# A nanobody against a Sphingobium helix-turn-helix protein

The target is an HTH cro/C1-type domain-containing protein from Sphingobium, possibly shown here as a single domain. The binder is a nanobody of 112 residues.

Target sequence: MTMLNNRDEGLSLTQTIANQTASGCKKMGLSLAQLALASAIDVERLHSIMDGKAKEITLREIAGLALGLGISPSVLLGDS

Starting nanobody: EVQLVESGGGLVQAGGSLRLSCVASGIGASLDFTAWYRQPPGNERDWVATILDDGAFVADSVKGRFTVSRDNAKNTLYLQMNSLEPEDTATYYCWDLLNNIWGQGTLVTVSS

Predicted structure:
Amino acid sequence: MTMLNNRDEGLSLTQTIANQTASGCKKMGLSLAQLALASAIDVERLHSIMDGKAKEITLREIAGLALGLGISPSVLLGDS
Amino acid sequence: EVQLVESGGGLVQAGGSLRLSCVASGIGASLDFTAWYRQPPGNERDWVATILDDGAFVADSVKGRFTVSRDNAKNTLYLQMNSLEPEDTATYYCWDLLNNIWGQGTLVTVSS
């Protein structure tokens, strides 16, 4: 709940998720298509997320990304 | 405290089958947001399967050979592995996202 608290930091949070997702893909050797499957997020949406252009990233998408990258949601959101 | 315990690993010849179990225990244990990962000897963990509330997904490398099922009464997640290949040799882990808990792993060795 509080990890996605809106404090008018949407762009910063969006960029953090994009950066962590890209970093995770590089570490795991995942293509965009492989991550889309692992995260249960369609490829075009995932592309927007990784470009930092996705609006209104959902909790379900955060869970999918975390599961597909093998990292906790807190790491994905920059709370390491 | 939530714990995950994998079992069912072992030595099997190529072409064979194994069924892995991941039993979740403890207050708040659930398998709604889980994943199977595997770590081949000397390599990083690789994604195998994702279980989300509304479905299950497997890696392309195991599609058609591995399936995931769940028995909610036993709080157990299964990974059915068919047509095993030597490349499937790895320690297999289940992971509970919500509690950020990994199991201890179960070793699968596939020989030719």
């Amino acid at each position: 709940m509080t990890m996605l608290n809106n404090r008018d930091e949407g762009l910063s949070l969006t960029q953090t998720i994009a950066n962590q997702t890209a970093s995770g893909c590089k570490k795991m050797g995942l293509s965009l298509a492989q991550l889309a499957l692992a995260s249960a997020i369609d490829v075009e949406r995932l592309h927007s997320i990784m470009d930092g252009k996705a609006k209104e990233i959902t909790l379900r998408e955060i869970a999918g990304l975390a599961l597909g990258l093998g990292i906790s949601p807190s790491v994905l959101l920059g709370d390491s | 405290e939530v714990q995950l315990v994998e079992s069912g690993g072992g030595l099997v010849q190529a072409g064979g089958s194994l069924r892995l179990s991941c039993v979740a225990s403890g207050i708040g244990a659930s398998l709604d947001f889980t994943a199977w990962y595997r770590q081949p000897p000397g390599n990083e963990r690789d994604w195998v399967a994702t279980i989300l509330d509304d479905g299950a997904f497997v890696a392309d490398s195991v599609k058609g050979r591995f399936t995931v099922s769940r028995d909610n009464a036993k709080n157990t997640l299964y990974l059915q592995m068919n047509s095993l290949e030597p490349e499937d040799t790895a320690t297999y882990y289940c992971w509970d996202l919500l509690n950020n808990i990994w199991g201890q792993g179960t070793l699968v060795t596939v020989s030719s």

Numbering runs sequentially along each chain, not by an antibody scheme. Every structure and outcome here is computed, and none is measured.

The starting design sits against a largely nonpolar, mostly helical surface. From CDR3, W95 covers target A66, L67, G70 and I71, while L97 meets target A63, A66, L67 and P73. F33 of CDR1 rests on target A63. In CDR2, T50 and L52 contact target L67, T50 hydrogen-bonds to the backbone of target A38, D54 forms a salt bridge with target R60, and F57 lies against target L37 and A40. The framework also takes part: W47 covers target L37 and A38, and Y37 hydrogen-bonds to the target backbone at L67, G68 and G70.

All mutations are in the nanobody. Each variant is built on and compared with the current lead, initially the starting design.

## 1. T34->M/W95->V

What T34->M/W95->V is predicted to do to binding is weaken it greatly. In the lead, W95 spreads its indole ring from target A66 to I71, whereas T34 only grazes target L67. The variant has no reliable modelled pose. Valine offers far less surface than tryptophan, a plausible cause, although the methionine may contribute.

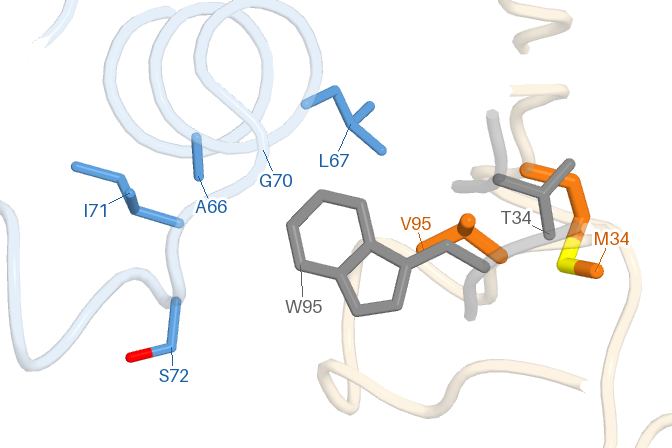
W95->V/T34->M overlaid on the lead's pose near target A66, L67, G70 and I71, with old side chains gray, new ones orange and target residues blue. The close-ups each come from a single predicted structure, whose polar contacts are dashed; the discussion ignores those that don't recur across predictions.

## 2. T50->V/L97->F

For T50->V/L97->F, the predicted binding call is much weaker than the current lead. No dependable pose emerges. Valine keeps the shape of T50 but lacks a hydroxyl to offer the backbone of target A38, and phenylalanine brings a rigid ring to where L97 meets target A63, A66, L67 and P73. Either could be responsible.

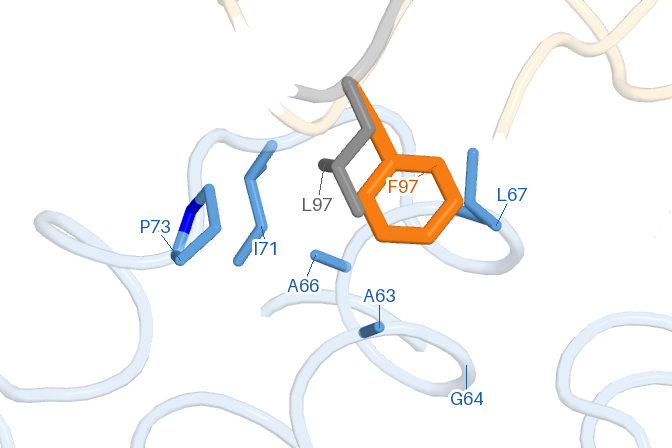
L97->F overlaid on the lead's pose near target A63, A66, L67 and P73.

## 3. T34->L/L97->Y

The T34->L/L97->Y mutant is expected to bind far less avidly than the current lead. Again the complex cannot be placed with confidence. Tyrosine may be too large and polar for the nonpolar patch around target A66 and P73, while leucine at the marginal position 34 could disturb the nanobody's own packing.

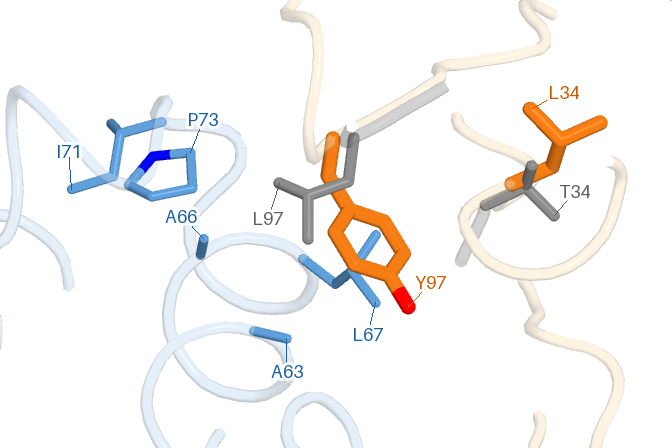
L97->Y/T34->L overlaid on the lead's pose near target A63, A66, L67 and P73.

## 4. F57->L/W95->F

F57->L/W95->F likely disfavors complex formation, by a large predicted margin. Both side chains stay hydrophobic but shrink, one beside target L37 and A40, the other over target L67 and G70. With no trustworthy pose, the new contacts are unknown, but hydrophobicity alone seems insufficient at one or both positions.

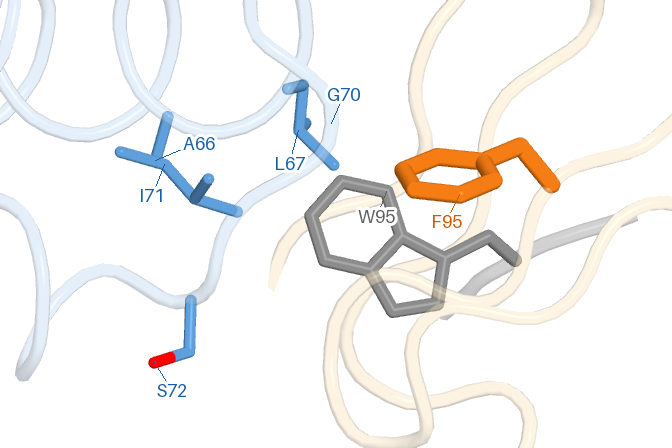
W95->F near target A66, L67, G70 and I71.

## 5. F33->L/D54->N

F33->L/D54->N is probably indistinguishable from the current lead in predicted binding. L33 keeps the contact with target A63 and also reaches target L67. Neutral N54 gives up the salt bridge to target R60 and finds no lasting partner. The two changes may offset each other, or both may matter little. The starting design remains the lead.

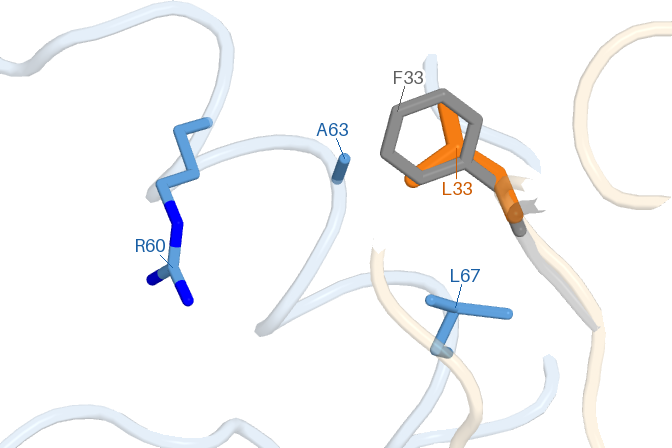
F33->L near target R60, A63 and L67.

## 6. F33->L/T34->I

Under F33->L/T34->I, predicted affinity goes down. L33 contacts target A63, and I34 skims target L67 much as threonine did. Nanobody D53 comes against target R60, but the D54 salt bridge and the T50 hydrogen bond both disappear. Since F33->L was tolerated in variant 5, suspicion falls on the isoleucine, perhaps acting indirectly on CDR2.

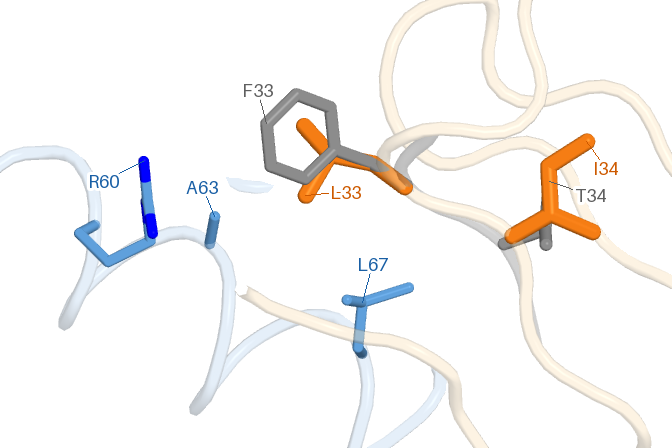
F33->L/T34->I near target R60, A63 and L67.

## 7. W95->H/N100->S

The predicted effect of W95->H/N100->S is to weaken binding severely. No credible pose is found. N100 in CDR3 only brushes target S72 in the lead, so the likelier cause is the exchange of tryptophan for a smaller, more polar ring over target A66, L67, G70 and I71.

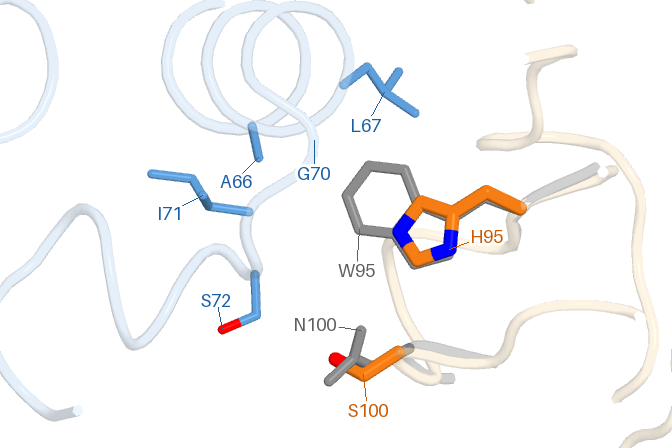
W95->H/N100->S overlaid on the lead's pose near target L67, G70, I71 and S72.

## 8. S30->N/G55->D

For S30->N/G55->D, the computed call is improved binding relative to the current lead. Position 30 in CDR1 makes no sustained contact before or after. G55 in CDR2 made none either, but D55 takes over the salt bridge to target R60 from D54. Nanobody L52, F57 and D60 gain contacts with target A63, A38 and L37 respectively, while the T50 hydrogen bond lapses.

A carboxylate at 55 may meet the arginine in a way that lets CDR2 settle more closely, though its effect is not separated from that of N30. Both mutations are carried forward in the new lead.

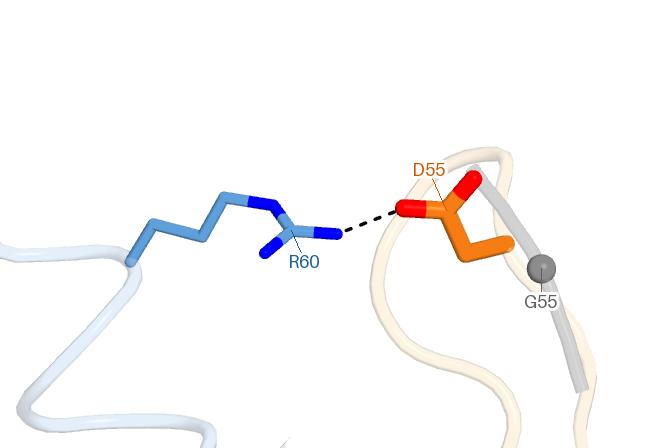
G55->D beside target R60.

## 9. F33->Y/L52->F

The F33->Y/L52->F mutant is predicted to bind much less avidly than the current lead. L52 lay against target R60 and A63, and F52 extends this to A40, G64 and L67. Y33 shifts from target A63 to L67, and nanobody Y37 reaches target M28, but F57 and D60 lose their newly acquired contacts. The ring at 52 may displace its neighbors, so touching more of the target need not mean fitting it better.

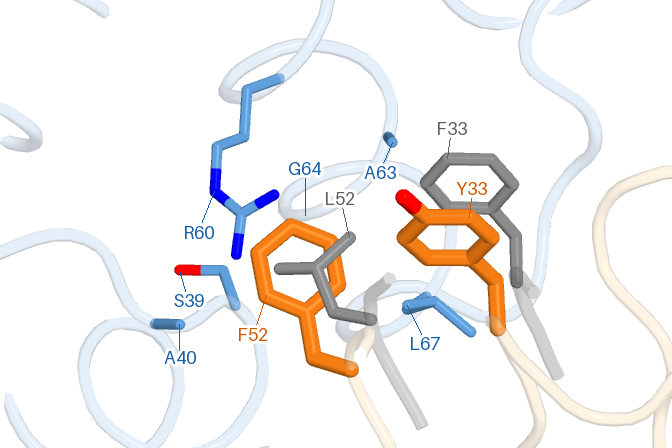
L52->F/F33->Y near target A40, R60, A63, G64 and L67.

## 10. L52->I/L97->F

L52->I/L97->F is predicted to disfavor complex formation. I52 keeps target R60 but loses A63. F97 retains the leucine's partners and adds target I62, so a ring can be accommodated here. The T50 hydrogen bond returns and F57 trades target A38 for L37, but W95 slips off target G70 and D60 leaves target L37. Altered branching at 52 and extra bulk at 97 are both plausible costs.

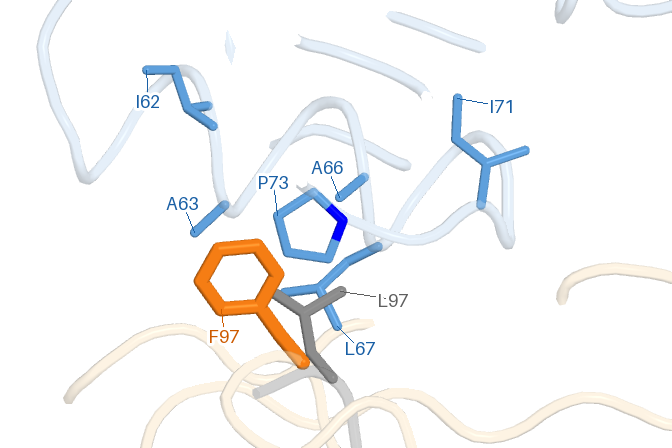
L97->F near target I62, A63, A66, L67 and P73.

## 11. T50->I/I51->G

T50->I/I51->G is probably far looser than the current lead, by prediction. The modelled pose becomes unreliable. T50 rests against target L67, and isoleucine adds bulk there while removing the hydroxyl. I51 hardly reaches target L67, but glycine could deprive CDR2 of internal support.

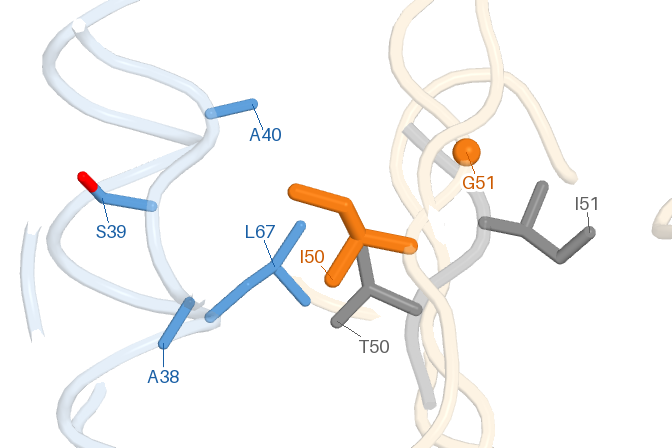
T50->I/I51->G near target A38, S39, A40 and L67.

## 12. D55->F/L97->Y

Under D55->F/L97->Y, computed affinity drops sharply. Phenylalanine cannot replace the charge that pairs D55 with target R60, and tyrosine again takes the leucine's place by target A66 and P73. As in variant 3, which shares Y97, no convincing pose results, although neither variant tests the tyrosine alone.

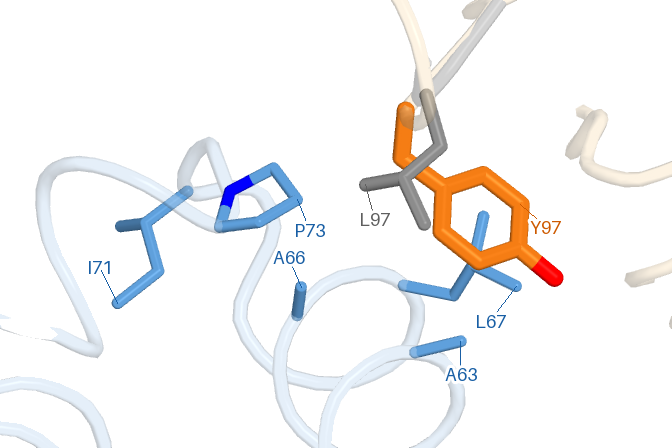
L97->Y overlaid on the lead's pose near target A63, A66, L67 and P73.

## 13. F33->Y/F57->N

What F33->Y/F57->N does to modelled binding is strengthen it. Y33 rests on target A63 as phenylalanine did. F57 lay against target A38 and A40, whereas N57 contacts target L37 and hydrogen-bonds to its backbone. T50 regains its bond to target A38 and L52 reaches target G64, while nanobody D60 and N100 lose contact with target L37 and S72.

A small amide may suit this edge because it can satisfy exposed backbone, although Y33 could share the credit. The tyrosine's presence here also points to F52 as the likelier problem in variant 9. This variant becomes the current lead.

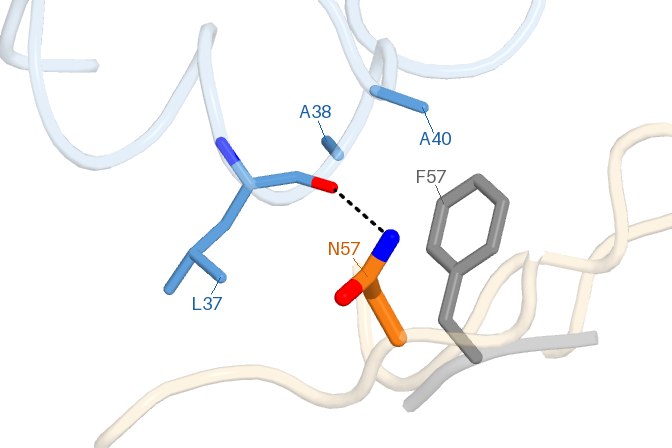
F57->N near target L37, A38 and A40.

## 14. L52->V/W95->Y

For L52->V/W95->Y, the prediction is weaker binding than the current lead. L52 spans target S39, A63, G64 and L67 and makes a backbone hydrogen bond with R60, while the shorter valine meets only A40 and R60. Y95 keeps target L67 and hydrogen-bonds to the backbone of I71, but no longer covers A66 or G70. New contacts from nanobody Y33, Y37 and T50 apparently do not repay the lost nonpolar coverage.

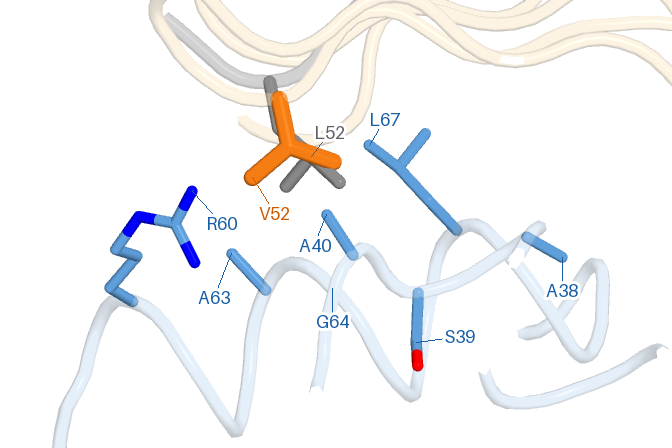
L52->V near target S39, A40, R60, A63, G64 and L67.

## 15. T50->S/N57->F

The T50->S/N57->F mutant should, by prediction, bind less avidly than the current lead. S50 scarcely reaches target L67 and, despite its hydroxyl, loses the bond to target A38. The threonine methyl may both fill space and orient that hydroxyl. F57 returns to target A40 and forfeits the bond to target L37. The result is consistent with these backbone bonds being useful, without ranking them.

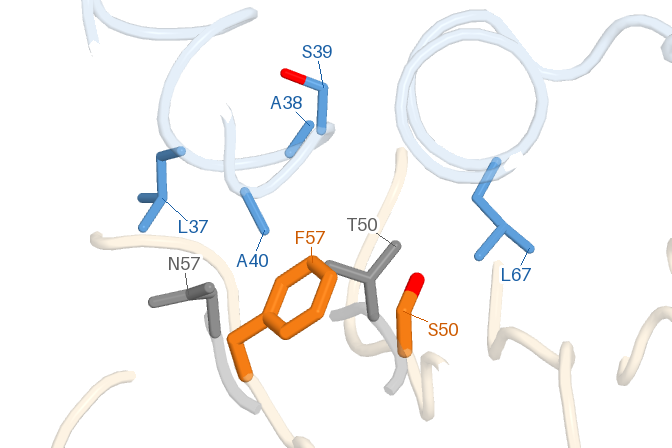
N57->F/T50->S near target L37, A38, A40 and L67.

## 16. A56->R/L97->V

A56->R/L97->V likely favors complex formation, according to the prediction. Position 56 in CDR2 has no persistent target contact as alanine or arginine. V97 keeps target A63, L67 and P73 but releases A66. Nanobody A35 now meets target L67 and N100 meets target S72, while Y37 loses its bond to target G68.

The smaller valine may let neighboring residues approach more closely, though an indirect effect of R56 cannot be excluded. Both mutations pass into the new lead.

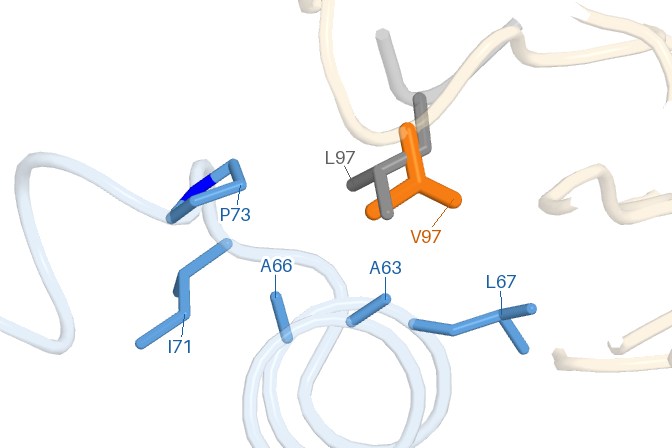
L97->V near target A63, A66, L67 and P73.

## 17. I51->P/D53->P

I51->P/D53->P is flagged as probably much looser than the current lead in the modelling. The original residues make only glancing contact with target L67 and R60, yet the variant has no dependable pose. Proline restricts the backbone and removes its amide hydrogen, so placing one on each side of L52 plausibly distorts CDR2.

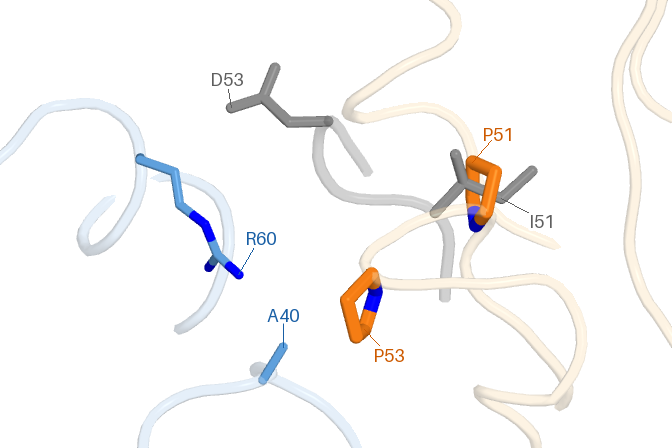
D53->P/I51->P overlaid on the lead's pose near target A40 and R60.

## 18. D53->S/D55->S

Under D53->S/D55->S, expected affinity falls. S53 loses the aspartate's faint contact with target R60. S55 hydrogen-bonds to that arginine, but the salt bridge and the contact with target A40 are gone. Although V97 picks up target A66, neutral hydroxyls seem a poor substitute for negative charge beside R60.

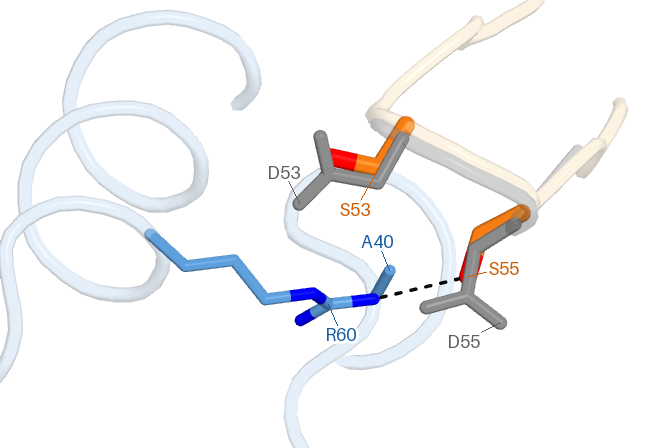
D55->S/D53->S near target A40 and R60.

## 19. I51->L/L52->Q

The predicted effect of I51->L/L52->Q is to weaken binding. Position 51 remains marginal to target L67. Q52 keeps target R60 and L67 and hydrogen-bonds to the R60 backbone, but abandons S39, A63 and G64. Nanobody Y33 and V97 add contacts and Y37 recovers its bond to target G68, while A35 leaves target L67. A polar amide probably fills this site less well than leucine.

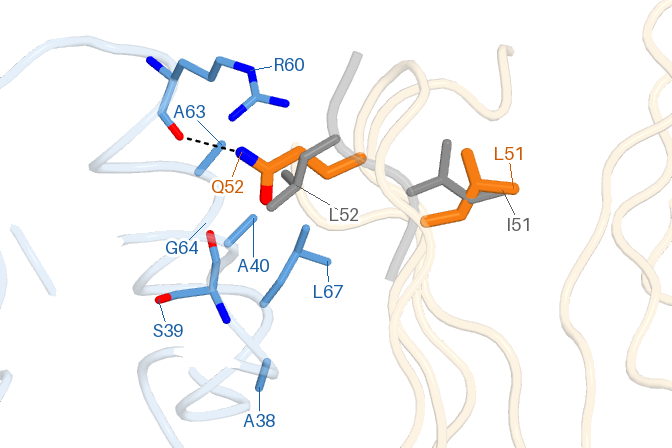
L52->Q/I51->L near target S39, R60, A63, G64 and L67.

## The final design and what the target favors

The best design is variant 16, which carries S30->N/F33->Y/G55->D/A56->R/F57->N/L97->V. It is predicted to bind far better than the start, and its interface is modelled with confidence.

Final nanobody: EVQLVESGGGLVQAGGSLRLSCVASGIGANLDYTAWYRQPPGNERDWVATILDDDRNVADSVKGRFTVSRDNAKNTLYLQMNSLEPEDTATYYCWDVLNNIWGQGTLVTVSS

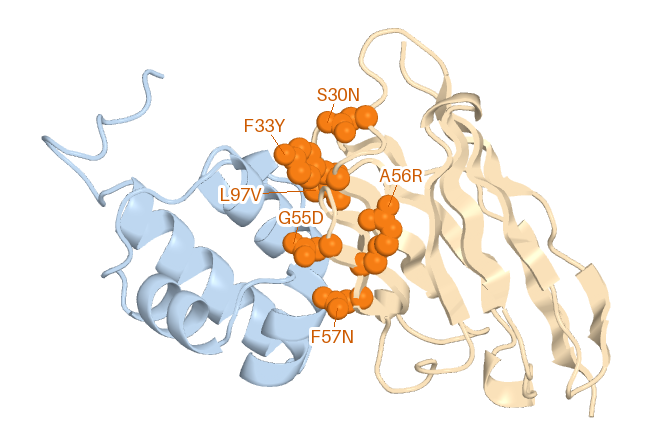
The whole final complex, with the target pale blue, the nanobody pale orange and side chains that differ from the start as orange spheres.

The predictions favor a closely fitted nonpolar center around target A63 and L67. On the nanobody, that means the broad ring of W95, leucine at 52 and a compact aliphatic residue such as valine at 97. Y33 and A35 add to this center, and framework W47 covers target L37 and A38.

Around it, they favor polar groups with definite partners: nanobody Y37 for the backbone of target L67 and G70, T50 for that of target A38, N57 for that of target L37, and a carboxylate at 55 for target R60. N30 and R56 accompany improvements but have no evident interface role.

The predictions disfavor variants that replace W95, L52 or T50, put an aromatic ring at 97, enlarge T34, remove the charge at 55, or introduce glycine at 51 or prolines at 51 and 53. Because every mutation was tested in a pair, these preferences are inferences, best supported where several variants agree.